Side-chain changes in a nanobody designed against YeaZ

The target, tRNA threonylcarbamoyl adenosine modification protein YeaZ from Tepidiphilus: MDLLAIETSGEIASVALQRGDTVWERRLQGYARHAEHVLPAVQAVLEEAGLAVGQLSAIAFGAGPGAFTGLRLACAVAQGLAMPWSLPLVPVGSLEALAAQAGEGTVLALADARMGQCYHAWFRCCGGRIEALAAAGVDAPEALFPPAGVGPWHVIGQGMEPLWPRLPEAIRAGAVEIVLDATVQSRDLLPLARRMLAEGRALPPWEVAPYYVRDKVALTAEEQAALRQRRVQAS

The starting nanobody: QVQLQESGGGLVQAGGSLRLSCAASGNVRSIIPMGWYRQAPGKEREFVAGIAPDDTDYADSVKGRFTISRDNAKNTVYLQMNSLKPEDTAVYYCAAVAVSGYDSYWGQGTQVTVSS

This is the structural model for those sequences.
């Protein structure tokens, strides 16, 4: 199983390729949000691994949350590479990729959402699986609280050093390990993408991208009106 | 679960202006309002404008004429459309993406018609 991963939602873009147990990664700084900088890096890792795009099993990309322009870029590059060979695409969430770095157990994943807010999600991480314990969200740090019934947890954050003091004591007191300056690189997407692909959770390239695209099924105005009418009558 | 509702569409003369609104309801803290798309008759749905907490982006065809903005207190995203052209005629859809995972949410659309 040979996978390409693209992560461009932060200030630093990266691409990674896994062939067997070997991983090649290229990290691009500064203005890496332009396709002209990402595509040569993709070519380089493919050449080093001795692979053509059509030989890939799937292409993973960072699905966010993150910088909007970067999310559009990762999706566009992944789709453009995949479409000629109908390669599966694997959208990997940023909070899940952070949680995967924290090890086994209960994990609180955090990311700076700007404007004094943070993205947050609670996961159970076991044997490479990342399972949500509660709905993820975006809130001021002061509004967070742990799910009922969880024990101690790891905290892993991206850009959370300035915001950590604002988290409630209930969150900070239960933390057994704390990392506040983690990042998501393209290689961090690979373990999750392999599991998601094996679980049948990859998508055809034409079904991916809320930023660019196609509804799975668009209802006509008549169909939407009929559906609304049934809901009113059923209630 | 999130619902999106567009409003503000209508008929306008070329050169005119309209302001679209997209109000989010339900579990609104579980989404990032993402932006606006449009679909003209017989064409594919296309990106118009997008917004994240500190970032905006526009399709080339609308840059300088359209402005996207957000009012977090009202959970509402706006599209101010100036210098409208007949080719801007379309159904405009609001879309948002979940904070975690890969789900997206779409409104039912609002018609914008620009007459010459």

The site combined hydrophobic surfaces (target F68, Y119, P210 and Y211) with charged groups (target R72, E96, R114 and D139) and a run of small residues from A135 to V138. The nanobody covered it with all three CDRs and part of its framework. Numbering runs sequentially along each chain and follows no antibody scheme. All structures and binding outcomes here were computed, and none was measured.

1. The first candidate changed D to N at position 57 in CDR2 and G to F at position 101 in CDR3. D57 had rested on target F68 and formed a salt bridge with R72, while the G101 backbone hydrogen-bonded to target E96. Incorporating both was predicted to reduce affinity sharply, so the start remained the baseline. No reliable pose emerged. The lost charge or the added bulk could have been responsible.

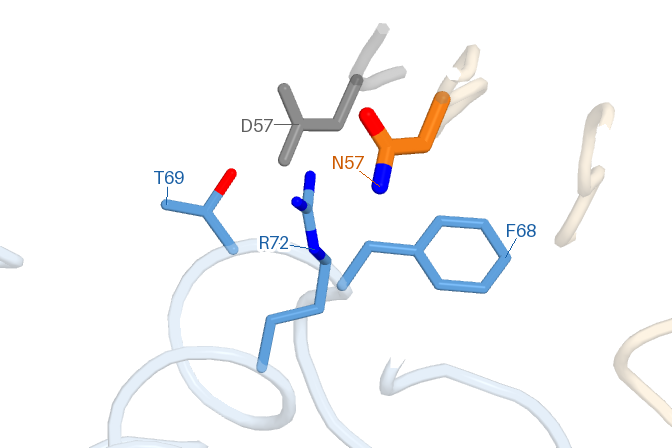
D to N at position 57, with the old side chain gray, the new one orange, and target F68, T69 and R72 blue. The close-ups each come from a single predicted structure, whose polar contacts are dashed; a bond that most other predictions lack is treated as absent in the text.

2. Next came N to Y at position 27 in CDR1 and S to Y at position 100 in CDR3. N27 had only grazed target A135, and S100 had hydrogen-bonded to target E96. The variant was predicted to be strongly affinity-lowering and was dropped. It could not be placed with confidence, perhaps because one of the new rings did not fit.

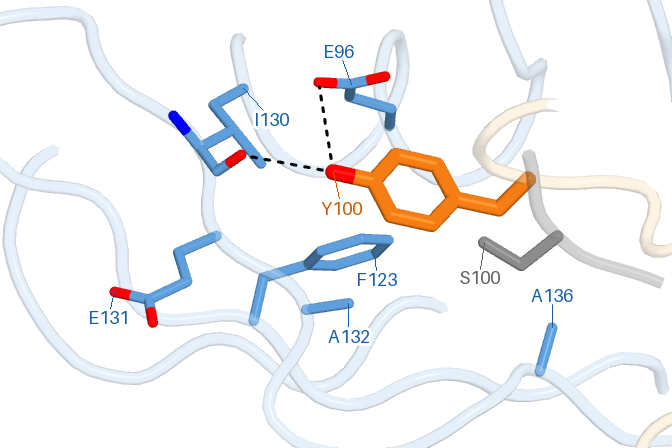
S to Y at position 100, with target E96, F123 and A136.

3. This candidate changed R to S at position 29 in CDR1 and Y to F at position 102 in CDR3. R29 had paired with target D139 and made a backbone hydrogen bond to V138. Y102 had lain against target A63, P91, L203 and V208, bonding to the A209 backbone. With both mutations in the sequence, predicted affinity was far lower, and the pose was uncertain. Each removed an interacting polar group, and either loss might have mattered.

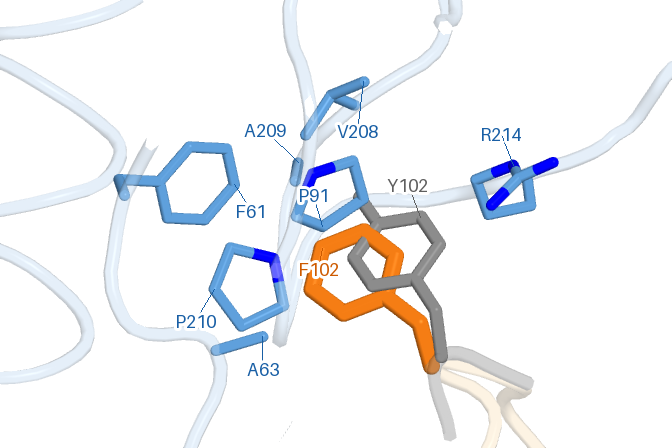
Y to F at position 102, with target A63, P91, V208 and A209.

4. A single mutation, S to H at position 100, replaced the serine bonded to target E96. It appeared to leave modelled affinity far below the baseline. There was no dependable pose to inspect, but a ring was plausibly too large for this part of CDR3.

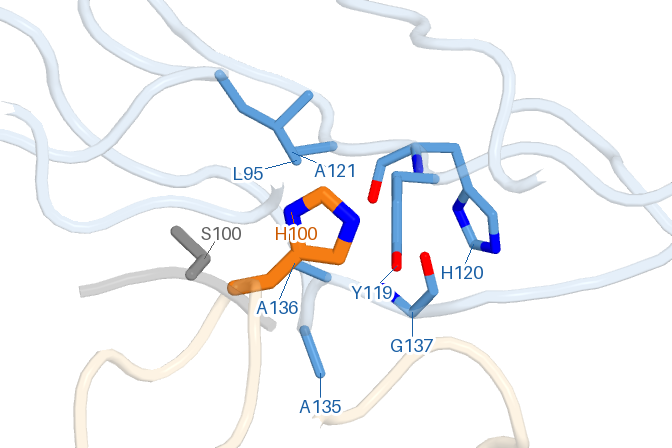
S to H at position 100, overlaid on the earlier pose with target L95, Y119 and A136.

5. Two CDR3 mutations came together, V to R at position 97 and S to N at position 100. V97 had touched target P210, and S100 had bonded to target E96. This variant was predicted to bind better and became the baseline. In a shifted pose, R97 lay along target Y211 and Y212 and hydrogen-bonded to the Y211 backbone, while N100 just brushed target G93 and A136. Binder positions 100 and 101 lost their bonds to E96, but Y102 gained target V92 and a bond to the G93 backbone. Arginine's reach may have helped, though neither mutation was tried alone.

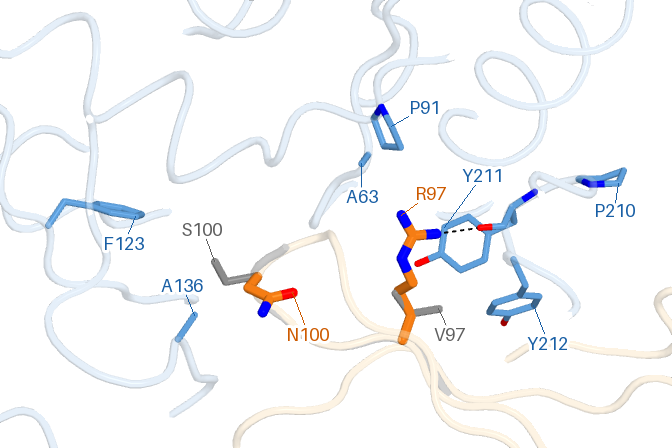
V to R at position 97 and S to N at position 100, with target A136, P210, Y211 and Y212.

6. The mutation S to T at position 30 altered a CDR1 residue in faint contact with target A136 and G137. Incorporating it was predicted to boost affinity, and it was carried forward. The pose moved, yet T30 still only skimmed those residues and target A135, so its contacts did not explain the gain.

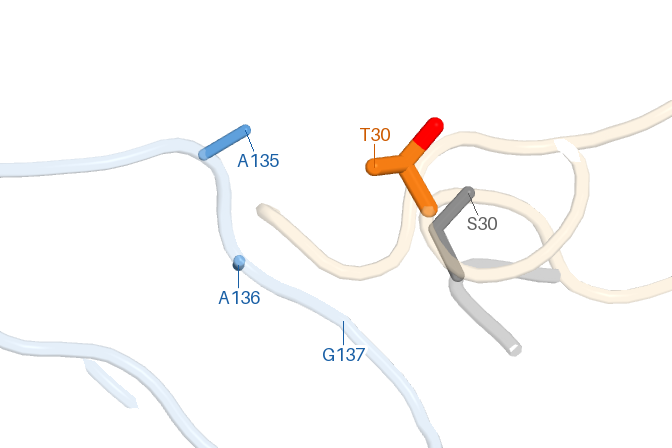
S to T at position 30, with target A135, A136 and G137.

7. Here I to F at position 31 accompanied D to E at position 57. I31 had scarcely reached target V138, and D57 had engaged target F68 and R72. The pair was computed to be strongly affinity-lowering. The pose shifted, with F31 finding no lasting contact and E57 keeping both F68 and the salt bridge to R72. The contacts offered no clear reason for so large a drop.

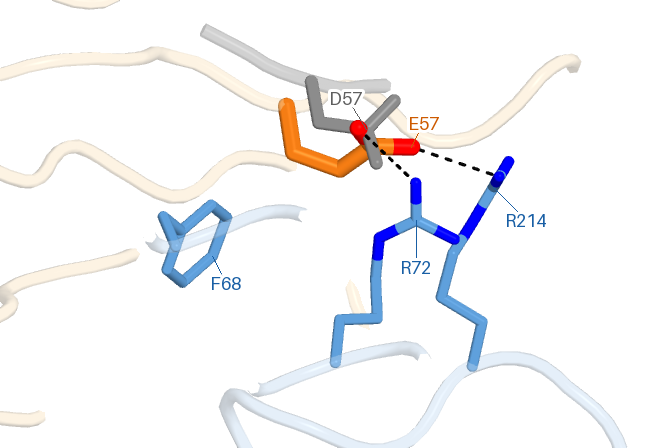
D to E at position 57, with target F68, R72 and R214.

8. This candidate combined D to T at position 54 in CDR2 with G to D at position 101. D54 had formed a salt bridge with target R114, and G101 had lightly touched target A63 and G64. Once both were in place, expected affinity was much lower, with no trustworthy pose. Threonine cannot balance arginine's charge, and aspartate may have crowded the glycine's space, but these effects could not be separated.

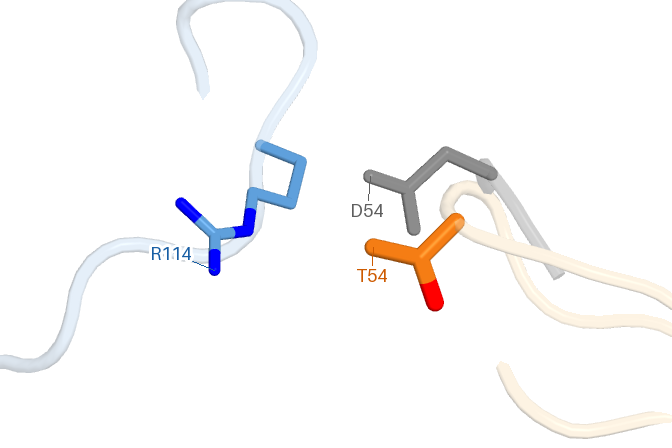
D to T at position 54, overlaid on the earlier pose with target R114.

9. The next mutations were N to F at position 100 and Y to N at position 102. N100 had brushed target G93 and A136. Y102 now sat against target V92, G93, E96 and M196, hydrogen-bonding to E96 and the G93 backbone. The pair seemed to leave predicted affinity far lower. The nanobody adopted a different pose, with F100 against target P65, L95, A136 and G137, and N102 bonded to the backbone of target E207 and A209. These contacts apparently could not replace the earlier arrangement.

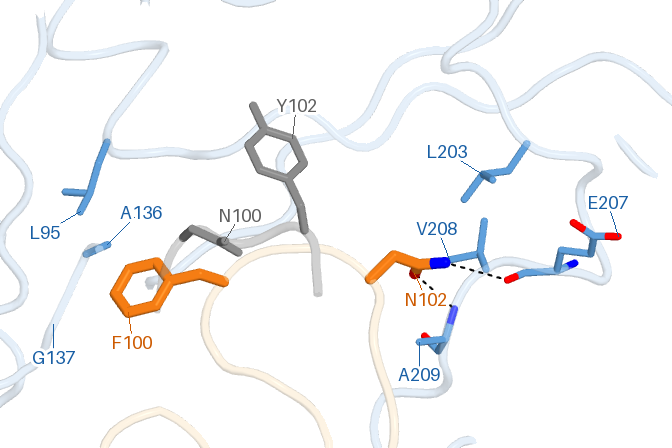
N to F at position 100 and Y to N at position 102, with target L95, A136, E207 and A209.

10. Another CDR3 pair was R to K at position 97 and D to L at position 103. In the baseline, R97 hydrogen-bonded to the backbone of target A63, and D103 had no consistent partner. This variant was predicted to bind much worse. K97 kept the bond and touched target Y211, and L103 stayed unengaged. However, the pose shifted and binder Y102 lost target V92 and G93 while gaining P91, so the cost may have been indirect.

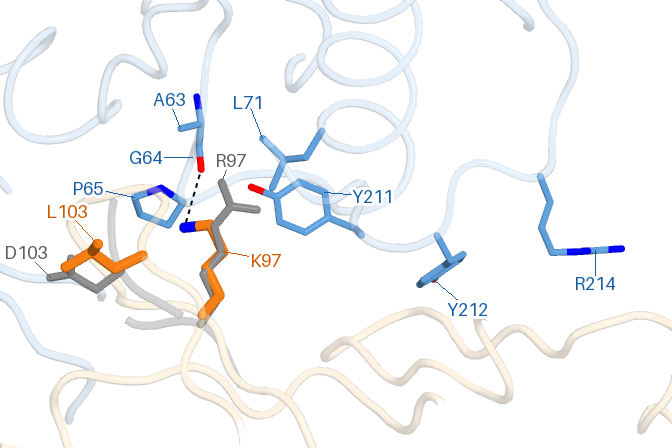
R to K at position 97 and D to L at position 103, with target A63, Y211 and Y212.

11. On its own, D to Y at position 54 replaced the partner of target R114. Incorporating it was predicted to reduce affinity greatly, and no convincing pose remained. This suggested that a small acid suited the spot, although lost charge and extra bulk could both have contributed.

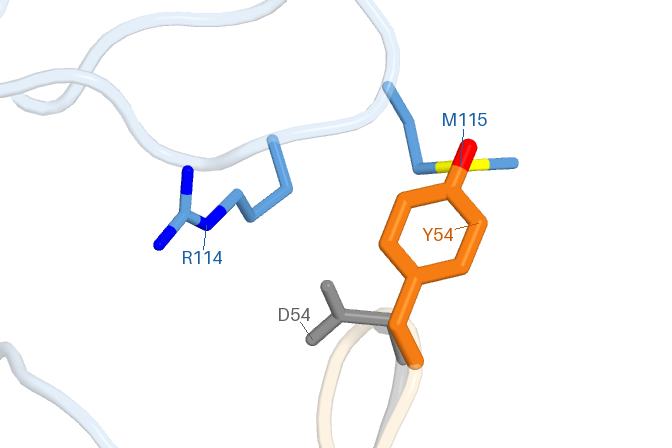
D to Y at position 54, overlaid on the earlier pose with target R114 and M115.

12. The mutation V to D at position 99 changed a CDR3 residue nestled against target Y119, A136, G137 and V138. It was modelled as strongly affinity-lowering, and the binder had no well-defined placement. Burying a carboxylate on this largely nonpolar patch would probably strip away its water without supplying a countercharge.

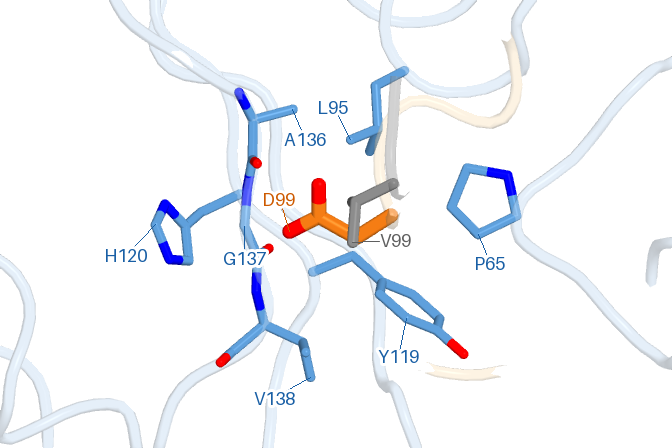
V to D at position 99, overlaid on the earlier pose with target Y119, A136, G137 and V138.

13. Here D to T at position 54 was paired with Y to K at position 102. D54 had bridged to target R114, and Y102 had bonded to target G93 and E96. With both present, computed affinity was far lower. In the shifted pose T54 touched R114 without a salt bridge, and K102 lay near target R201. A lost attraction and a new repulsion were both plausible causes.

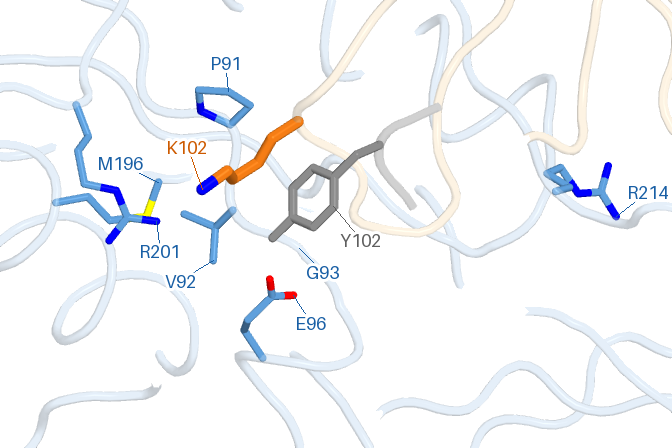
Y to K at position 102, with target G93, E96, M196 and R201.

14. This candidate changed G to L at position 101 and Y to E at position 102. G101 had grazed target A63 and G64, and Y102 had occupied the patch around target V92 and M196. The pair appeared to leave predicted affinity much lower. L101 rested on A63, E102 made no stable contact, and binder V99 lost target Y119 and V138 as the pose moved. Either mutation could have unseated CDR3.

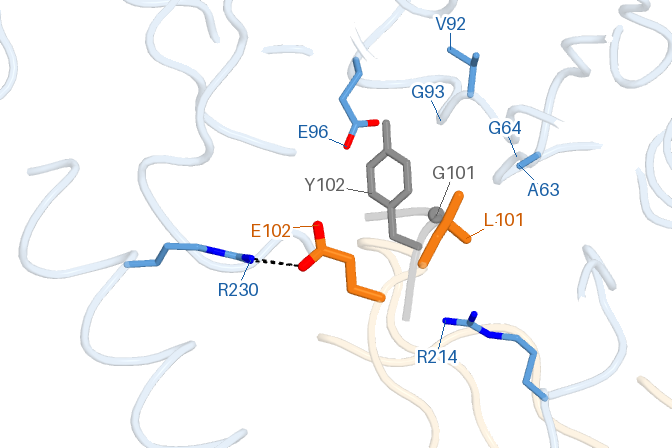
G to L at position 101 and Y to E at position 102, with target A63, G64, V92 and E96.

15. Next were I to N at position 32 in CDR1 and D to E at position 55 in CDR2. I32 had leaned on target Y119, and D55 had hydrogen-bonded to target T69. The variant was predicted to bind better and became the baseline. N32 stayed against Y119 and added a hydrogen bond. E55 lay against target F68 and T69, bonding to both backbones and the T69 side chain, and the shifted pose brought binder W106 onto target P210. The new amide, the longer acid or both may have helped.

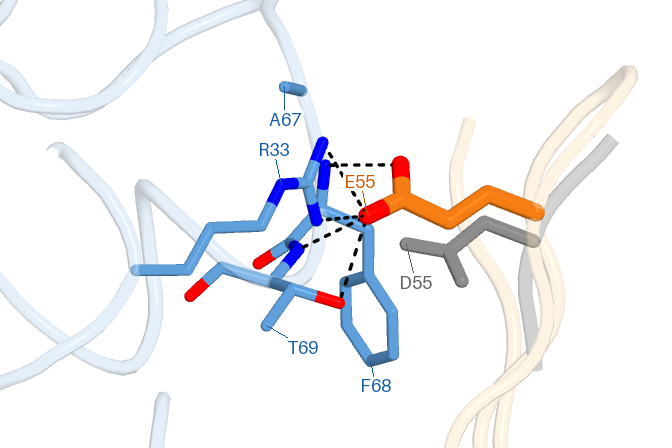
D to E at position 55, with target A67, F68 and T69.

16. The mutations E to M at position 55 and D to Y at position 57 replaced the acid bonded to target F68 and T69 and the one paired with target R72. Incorporating them was predicted to reduce affinity steeply. The pose moved, M55 had no persistent contact, and Y57 kept only F68. This edge of the site seemed to need polar partners more than added hydrophobic surface.

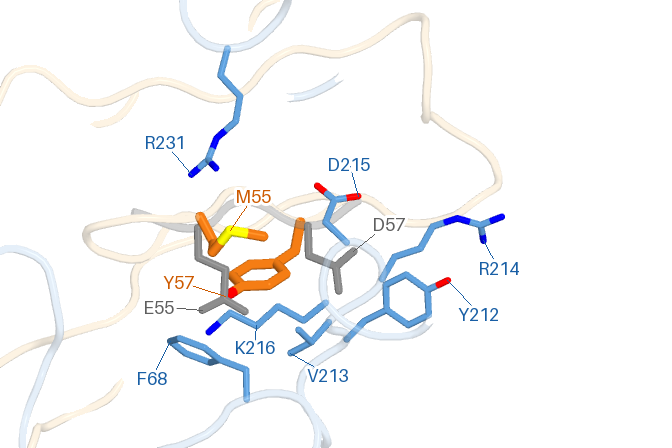
E to M at position 55 and D to Y at position 57, with the old binder overlaid on the new pose near target F68, V213 and R214.

17. This candidate changed N to H at position 32 and D to W at position 54, residues that had bonded to target Y119 and R114 respectively. It was predicted to be strongly affinity-lowering and gave no reliable pose. That fitted the earlier results at position 54, though the histidine could also have contributed.

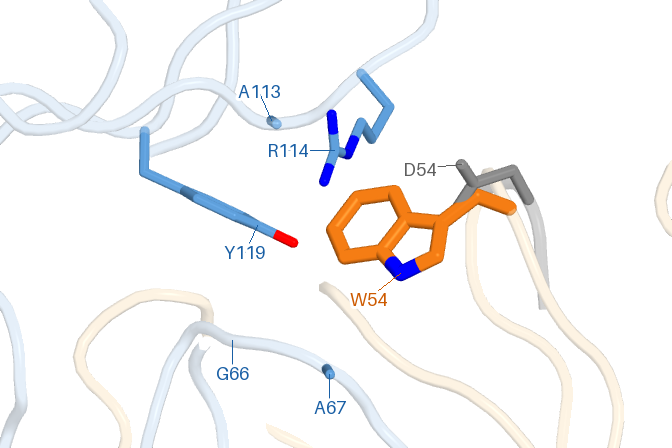
D to W at position 54, overlaid on the earlier pose with target A113, R114 and Y119.

The best design was candidate 15, predicted to bind far better than the start. It carried S to T at position 30, I to N at 32, D to E at 55, V to R at 97 and S to N at 100.

Its sequence: QVQLQESGGGLVQAGGSLRLSCAASGNVRTINPMGWYRQAPGKEREFVAGIAPDETDYADSVKGRFTISRDNAKNTVYLQMNSLKPEDTAVYYCAARAVNGYDSYWGQGTQVTVSS

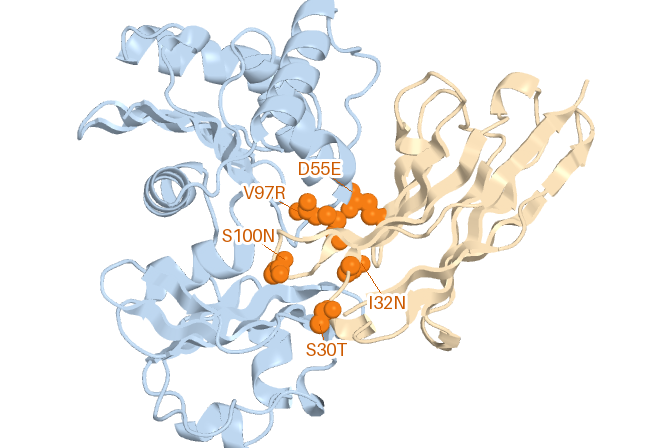
The final complex, with the target pale blue, the binder pale orange and the side chains that differ from the start as orange spheres.

For this target, the predictions favored an acidic CDR2, with D54 facing target R114, E55 reaching target F68 and T69, and D57 facing target R72. In CDR3 they favored arginine at 97 along target Y211 and Y212, nonpolar V99 against target Y119 and V138, compact residues at 100 and 101, and a tyrosine at 102 that both packed and hydrogen-bonded near target G93 and E96. The preferred CDR1 had R29 paired with target D139, threonine at 30, and N32 bonded to target Y119. Binder framework aromatics Y37, F47 and W106 also contacted the target but were never varied.

The clearest things to avoid, each predicted from a single mutation, were tyrosine at 54, aspartate at 99 and histidine at 100. Every candidate that replaced binder D57, G101 or Y102 was also predicted to bind far worse, even with conservative swaps, although a second mutation was always present.